The target is a bacterial stress-response A/B barrel domain-containing protein. Its binding site combines the face of a helix with the exposed edge of a neighbouring β-strand, so it offers a partner both side chains and backbone groups. The binder is a nanobody, and residues are numbered sequentially along each chain, without an antibody scheme.

Target sequence: MINHIVLLKCRADIAEQQLSNLFCSLHDLVEKIPGLQSCTSGSNCSPEGMNRGYSHAFYMHFCSEQSRDAYLTHPQHEQVKLLIADALEKTKDNLLVMDF

Starting nanobody: QVQLVESVGGLVQPGDSLRLSCAASGPGPDPISYAWFRQVPGKEREFVSHIRHRDKTYYADSVEGRFTISRDSAKRTVYLQMNTLAPEDTAAYYCAASWTLTKDYYRPELYDSWGQGTLVTVSS

In silico complex, binder last:
């Protein structure tokens, strides 16, 4: 079982519709990618002020390491990566990924 | 968190129709899915219907063909049209919302926000 956590620094000028399309497209993957069991997403709502500029997140649950690896190169995931790239700030550390 | 408020239910006769609505309010992103559950006192909540992004819908076998879930994104409102009501449909009806998409949409534990519930009584 793999928990795939992604934190994003989204551009301050990004349109609400563009963000909605990105996250809907991420959620679509649950039905398209074998072994992807769930996707959760949202904007930072922590009052602690410790988000370090990361404004949004998504979290995916995979049934196996093999299904996570297949996801990373899946054509449907590759299409969503373009949407992610367009949503991000143009900074070096705009994306943080942790699997466990 | 988004707050959910159901419309007033009612007392109806067998064969009648009733439409429930559930309005979402509050800050933050819209839920990825909504559902209706129902509960008879002393029993577990029972899945009724689910709608997710792109308006894909699912129904419990007991209501399929009689009930229709729909939504209006502009009004942030989900609806349950209940046709051909029978006494076994008598229950408290709850709307629920989730920001997680999963294949197990029928499980109450997957929903993060719940309405207060509204009573629907179909006379016997």

At the outset, binder I32 in CDR1 rests against target H27. In CDR2, H53 lies across the helix at target C24, H27 and D28, R54 forms a salt bridge with D28, and R52 and K56 pair with target E31. In CDR3, T100 hydrogen-bonds to target T40, while L101 covers target H27 and V30 and pairs its backbone with C39.

All structures and effects here are computed, with outcomes drawn from comparisons of predicted interfaces rather than from experiment. Each design modifies the reference, the best design up to that point, and is judged against it.

## Design 1

With D30P, R52N and L101G, predicted affinity is about the same, and the reference stands. Binder position 30 has no steady contact in either form. The salt bridges from binder positions 52 and 56 to target E31 disappear. G101 gives up the leucine's contact with target H27 and V30 but keeps the backbone bond to C39, suggesting that the main chain matters more here than a greasy side chain.

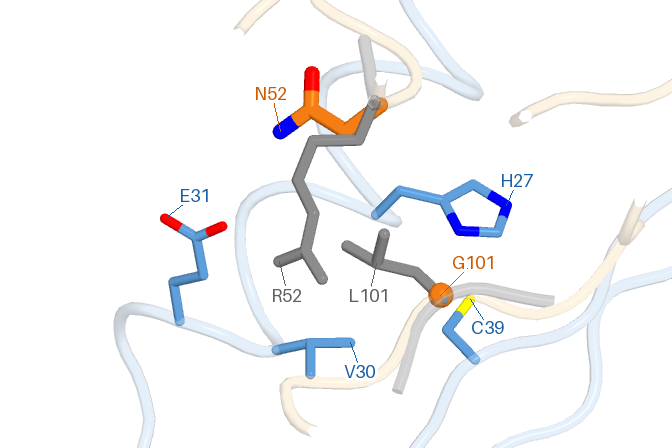
L101G and R52N near target H27, V30, E31 and C39, with old side chains gray, new ones orange and target residues blue. Throughout, dashed lines are the polar contacts of just the one model drawn; only those that persist from model to model count as bonds in the text.

## Design 2

R52K, K56W and L101M leave predicted affinity essentially unchanged and are not kept. Binder K52 only grazes target E31, and W56 leans against it without a charge to pair. M101 preserves the leucine's contacts and adds a hydrogen bond from its backbone to target H27, which binder H53 no longer touches. Again, losing the salt bridges to E31 carries no evident net cost.

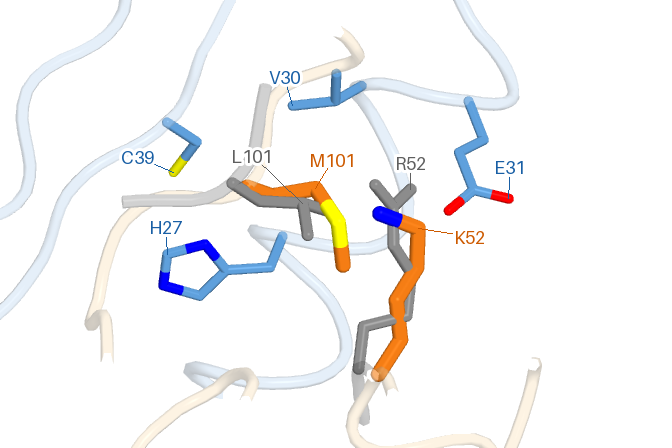
L101M and R52K beside target H27, V30, E31 and C39.

## Design 3

When R54K, T100N and K103R are combined, predicted affinity falls, and the set is dropped. The complex cannot be modelled with confidence, so the new contacts are unknown. In the reference, binder R54 pairs with target D28 and T100 bonds to T40, whereas K103 only brushes target V30 and Q37. The first two look the likelier sources of the loss, though none is tested alone.

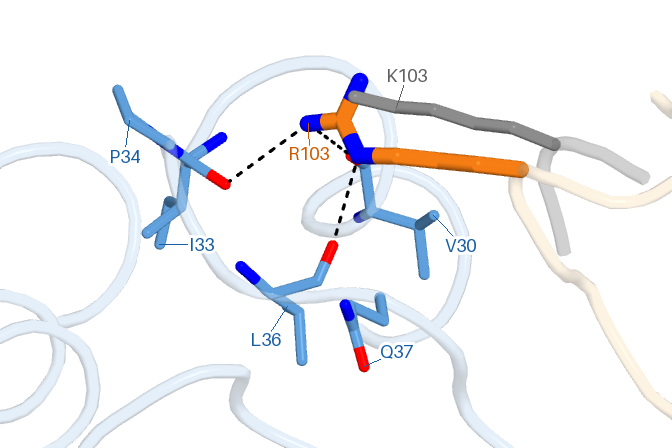
K103R among target V30, I33, P34, L36 and Q37.

## Design 4

K56R and K103V make no real difference to predicted affinity, so the reference remains. Binder R56 retains the salt bridge to target E31 and lies against it. V103 settles beside target Q37 and pairs backbones with it. Valine suits a strand conformation, but the added contacts bring no net gain.

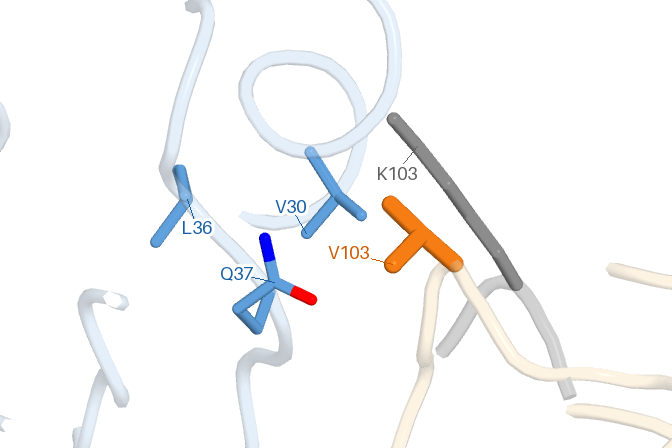
K103V next to target V30, L36 and Q37.

## Design 5

The pair P31I and W99N is predicted to boost binding, and both changes enter the reference. Binder position 31 makes no steady contact before or after. In CDR3, the bulky W99 only skims the target, whereas N99 forms a backbone-to-backbone hydrogen bond with target S41, and binder T102 comes to rest on S38. A smaller residue may let the loop approach the strand, although removing the proline could also help by freeing CDR1.

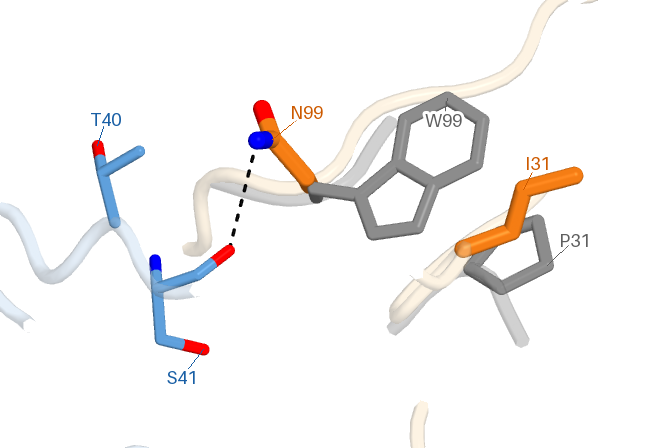
W99N and P31I, with target T40 and S41.

## Design 6

With H53Y and L110Y, predicted affinity is lower, and neither is retained. Binder Y53 reproduces the histidine's contacts, lying against target C24 and H27 and hydrogen-bonding to D28 and to the helix backbone. Position 110, in CDR3, has no steady contact as either residue. The contacts do not explain the decline.

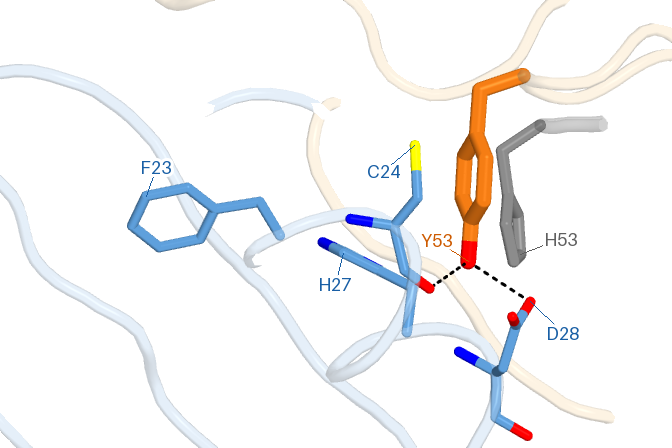
H53Y against target F23, C24, H27 and D28.

## Design 7

I32R and R52Y are predicted to diminish binding, leaving the reference as it is. Binder R32 still touches target H27, but puts a charge where a hydrophobic group was. Y52 trades the salt bridge to target E31 for simple contact. Binder K103 gains bonds to the backbone of target L36 and Q37, while H53 loses its bond to that of C24. Earlier designs tolerate losing the E31 bridge, so suspicion falls on the arginine or on the tyrosine's bulk.

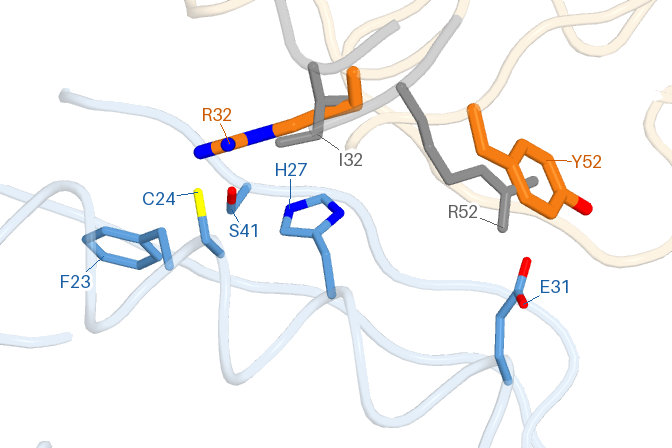
I32R and R52Y around target F23, C24, H27, E31 and S41.

## Design 8

Predicted affinity falls sharply with R54N and T100L, which are discarded. No reliable binding arrangement emerges. Asparagine lacks the reach and charge with which binder R54 engages target S25 and D28, and leucine has no hydroxyl to offer target T40. Either loss could be responsible; design 3 alters the same two positions and also declines.

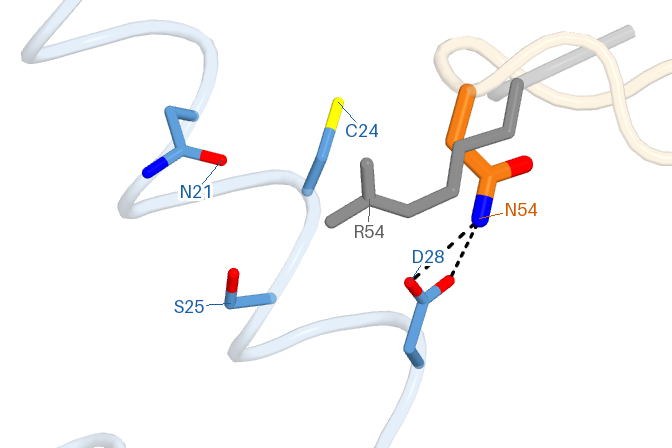
R54N near target N21, C24, S25 and D28.

## Design 9

For H53S, R54L and K103W, predicted affinity is far lower, and the reference holds. The binder's placement is again uncertain. The changes remove the ring at binder position 53 that covers target C24 and H27, take away R54's charge opposite D28, and put a large indole where K103 meets target V30. Stripping the helix of its CDR2 partners is a plausible cause.

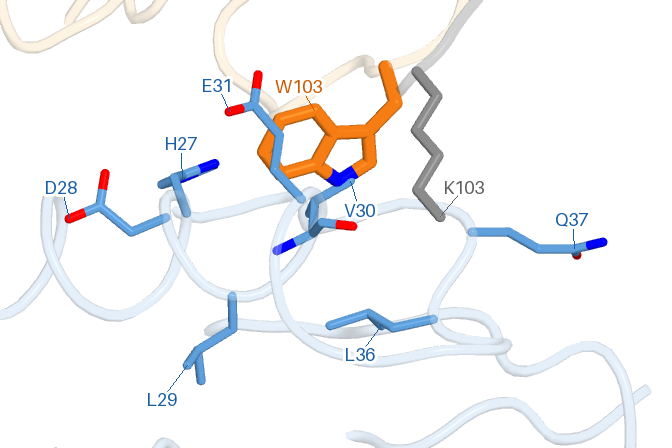
K103W laid onto the reference pose, near target H27, D28, V30, E31, L36 and Q37.

## Design 10

With L101S and K103R, predicted affinity rises markedly, and this design becomes the reference. Binder S101 keeps the backbone pairing with target C39 and adds hydrogen bonds to H27 and to the C39 backbone, while giving up contact with V30. R103 hydrogen-bonds to the backbone of target V30 and L36, where the lysine only rested against V30.

A small hydroxyl seems suited to the junction of helix and strand, and arginine's branched tip can serve several carbonyls at once. The pair shares the credit, and the gain comes despite binder T100 and T102 losing some packing and H53 its bond to target C24.

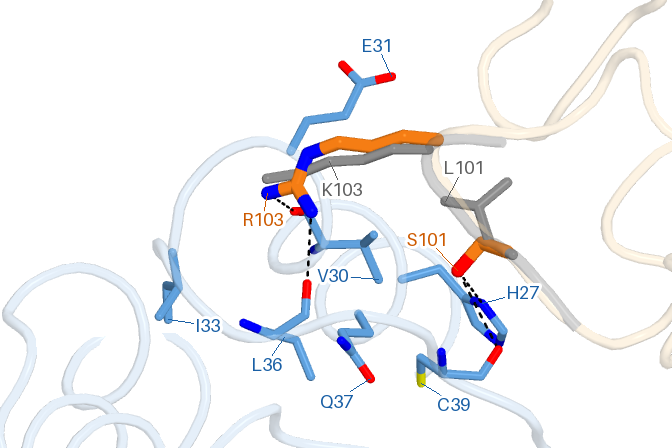
L101S and K103R among target H27, V30, E31, L36 and C39.

## Design 11

Predicted affinity falls with D30V and H53Y, and they are set aside. Binder D30 lightly touches target S41 to S43, whereas the valine finds no steady partner. Y53 spreads over target C24, H27 and D28 and bonds to the helix backbone, but the histidine's bond to the D28 side chain is gone, as is binder K56's salt bridge to E31. The lost polar contacts may outweigh the broader packing.

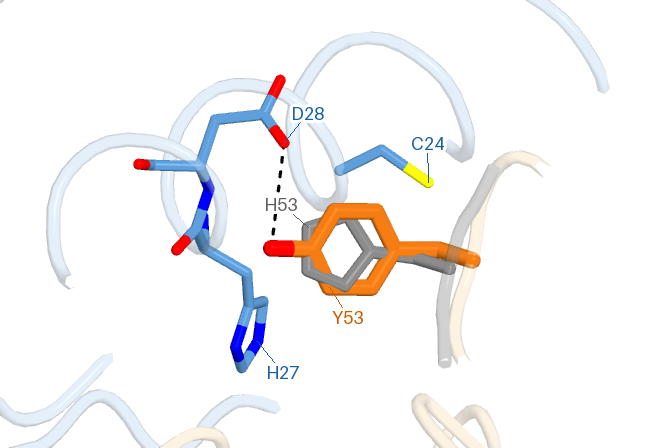
H53Y at target C24, H27 and D28.

## Design 12

D30V, H53Y and L110Y together give a much lower predicted affinity and are not adopted. Binder Y53 now bonds to the side chain of target D28 as well, but R54 loses its bond to S25 and its packing against D28. The valine again lacks a partner. Only L110Y separates this design from the previous one, so it appears to add a penalty, presumably an indirect one, since it makes no steady contact.

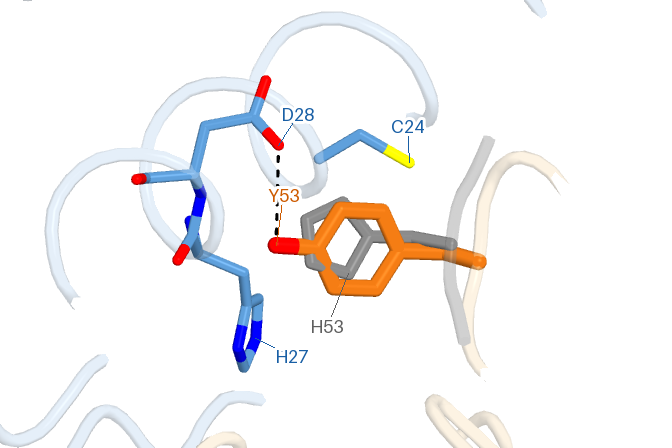
H53Y alongside target C24, H27 and D28.

## Design 13

With R52N, H53Y and S98G, predicted affinity is higher, and all three join the reference. Binder Y53 covers target C24, H27 and D28, bonding to the D28 side chain and the helix backbone. N52 abandons target E31, and position 98 has no steady contact either way. Elsewhere, binder P29 meets target C45, D30 hydrogen-bonds to S43, and R103 lies against V30. Binder R54's bond to S25, K56's bridge to E31 and a bond from N99 to the S41 backbone are lost.

Tyrosine at 53 also appears in three designs that decline, so its value may depend on its company. Here the aspartate at binder position 30 is intact, and the smaller residues at 52 and 98 may let the loops reseat.

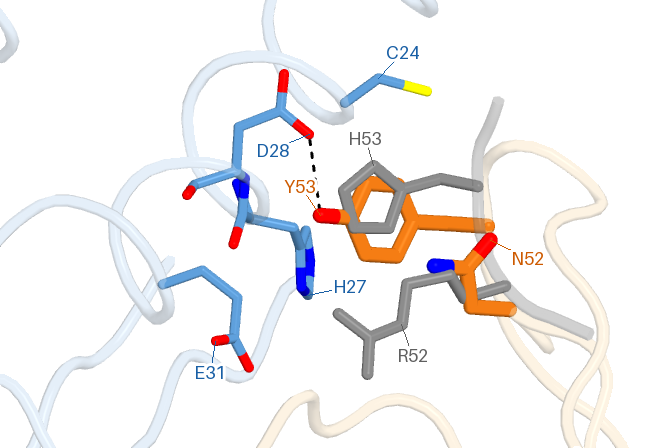
H53Y and R52N, with target C24, H27, D28 and E31.

## Design 14

D30V and Y58N lower predicted affinity, and the reference stays. Binder D30 lies against target G42 and hydrogen-bonds to the side chain and backbone of S43. Valine cannot make those bonds and drifts toward target S20, F23 and C24, while binder P29 leaves C45 and bonds to S20. Position 58, in CDR2, has no steady contact, so the displacement of CDR1 is the more visible explanation.

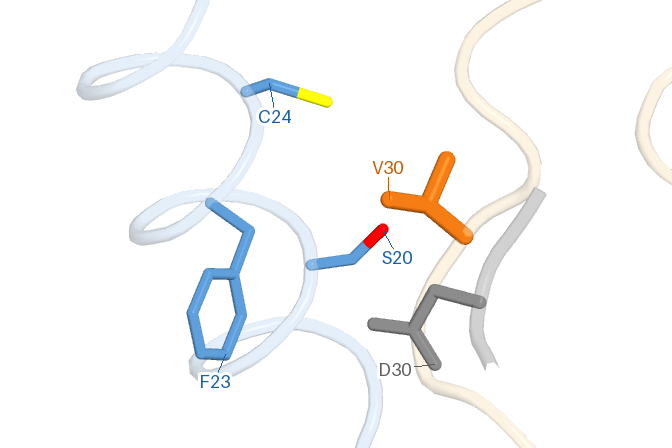
D30V near target S20, F23 and C24, with the old binder laid onto the new pose.

## Design 15

The combination P29Y, Y53R and R103V is predicted to diminish binding greatly and is rejected. Binder Y29 loses the proline's contact with target C45. V103 cannot replace the arginine's bonds to the backbone of target V30 and L36 or its salt bridge with E31. R53 gains salt bridges to target D28 and E31 but gives up the tyrosine's bonds to the helix backbone. The new charge pairs apparently fail to offset these losses.

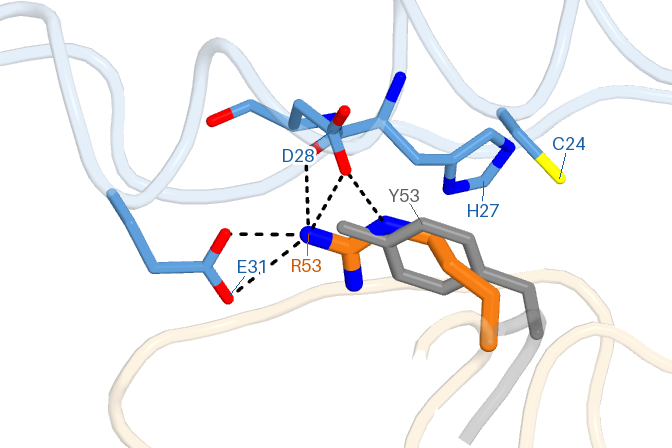
Y53R facing target C24, H27, D28 and E31.

## Design 16

Under D30V and L110Y, predicted affinity falls, so neither is carried forward. The binder's valine forfeits the bonds to target S43 and only grazes S20, while Y110 brushes target S38. Binder P29, R54 and R103 lose their packing against target C45, C24 and V30, respectively, which suggests a loosening beyond CDR1.

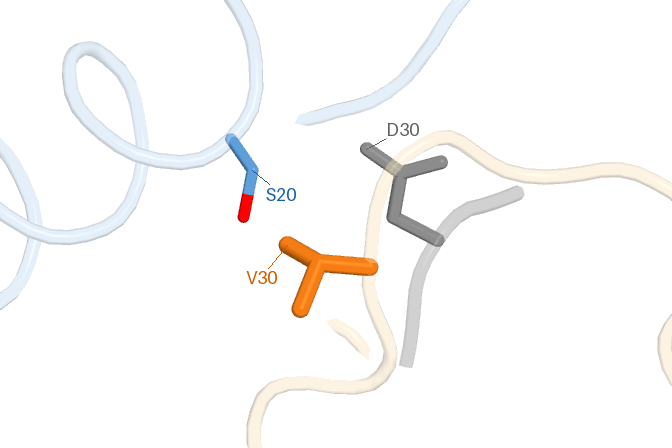
D30V by target S20, with the old binder laid onto the new pose.

## Design 17

D30V with D55G yields a far lower predicted affinity, and the reference is unchanged. The valine again exchanges target G42 and S43 for a glancing touch on S20, and the same packing is lost as in design 16. Binder position 55 makes no steady contact, so the steeper fall is unexplained, though glycine might make CDR2 less rigid.

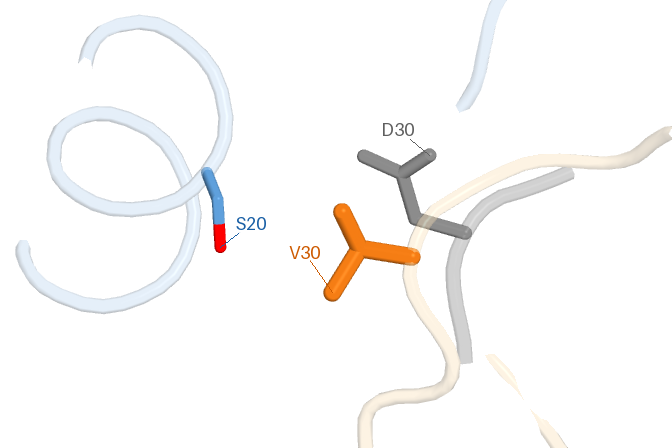
D30V and target S20, with the old binder laid onto the new pose.

## Design 18

With D30V and S33T, predicted affinity holds roughly level, and the changes are not kept. The bonds to target S43 are lost, but the valine now nestles against target L19 and F23, and binder I31 covers F23, C24 and H27, displacing I32 from the last of these. Binder T33, like the serine, has no steady contact. This alternative hydrophobic seat for CDR1 may compensate for the missing polar anchor.

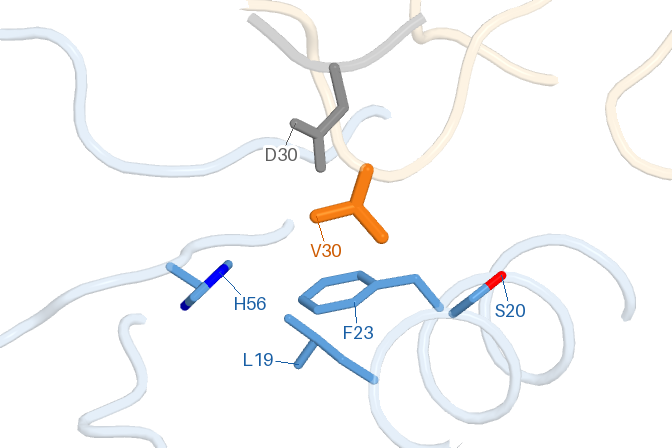
D30V among target L19, S20, F23 and H56, with the old binder laid onto the new pose.

## Design 19

Predicted affinity drops steeply with G28A, T100I and R103Y, and they are discarded. The complex has no dependable modelled arrangement. Binder G28 only skirts target C45 in the reference. Isoleucine keeps T100's branched shape but lacks a hydroxyl for target T40, and tyrosine cannot reproduce R103's charge and spread of hydrogen bonds. These CDR3 changes are the likelier causes.

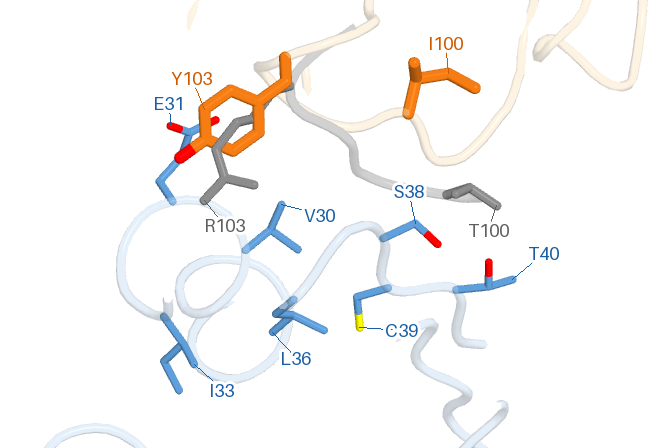
R103Y and T100I laid onto the reference pose, near target V30, E31, L36, C39 and T40.

## What the target favors

The best design overall is design 13, which carries P31I, R52N, H53Y, S98G, W99N, L101S and K103R. Its predicted affinity is far higher than that of the starting nanobody, and its interface is modelled with confidence.

Final nanobody: QVQLVESVGGLVQPGDSLRLSCAASGPGPDIISYAWFRQVPGKEREFVSHINYRDKTYYADSVEGRFTISRDSAKRTVYLQMNTLAPEDTAAYYCAAGNTSTRDYYRPELYDSWGQGTLVTVSS

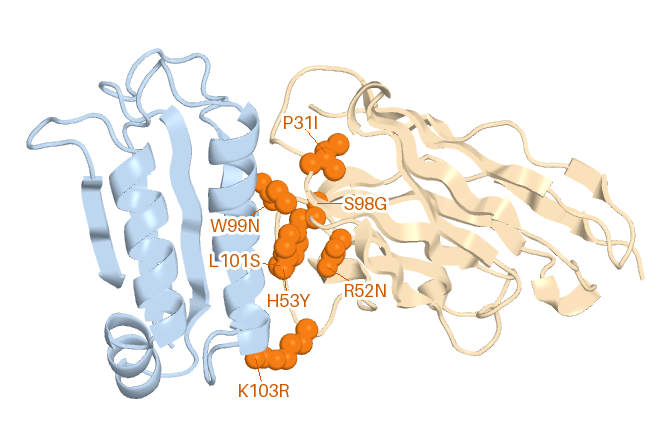
The whole final complex, with the target pale blue, the binder pale orange and side chains that differ from the start as orange spheres.

The predictions favor a CDR3 that runs along the target's strand, with binder positions 99 and 101 pairing backbones with S41 and C39. The preferred side chains are compact and polar: asparagine at 99, threonine at 100 for target T40, and serine at 101 for H27. Arginine at 103 reaches E31 and the backbone of target V30 and L36.

On the helix, the predictions favor a hydrogen-bonding ring at binder position 53, over target C24, H27 and D28, and arginine at 54 opposite D28. In CDR1, they favor P29 against target C45, an aspartate at 30 for S43, and a hydrophobic residue at 32 beside H27. Salt bridges from binder positions 52 and 56 to E31 appear dispensable.

Most of these preferences are inferred from grouped changes. The clearest thing to avoid is replacing binder R54 or T100, since every design that does so has lower predicted affinity and an uncertain pose. The predictions also discourage an aromatic residue at binder position 103, tyrosine at 110, and valine at 30 unless CDR1 finds a hydrophobic seat in return.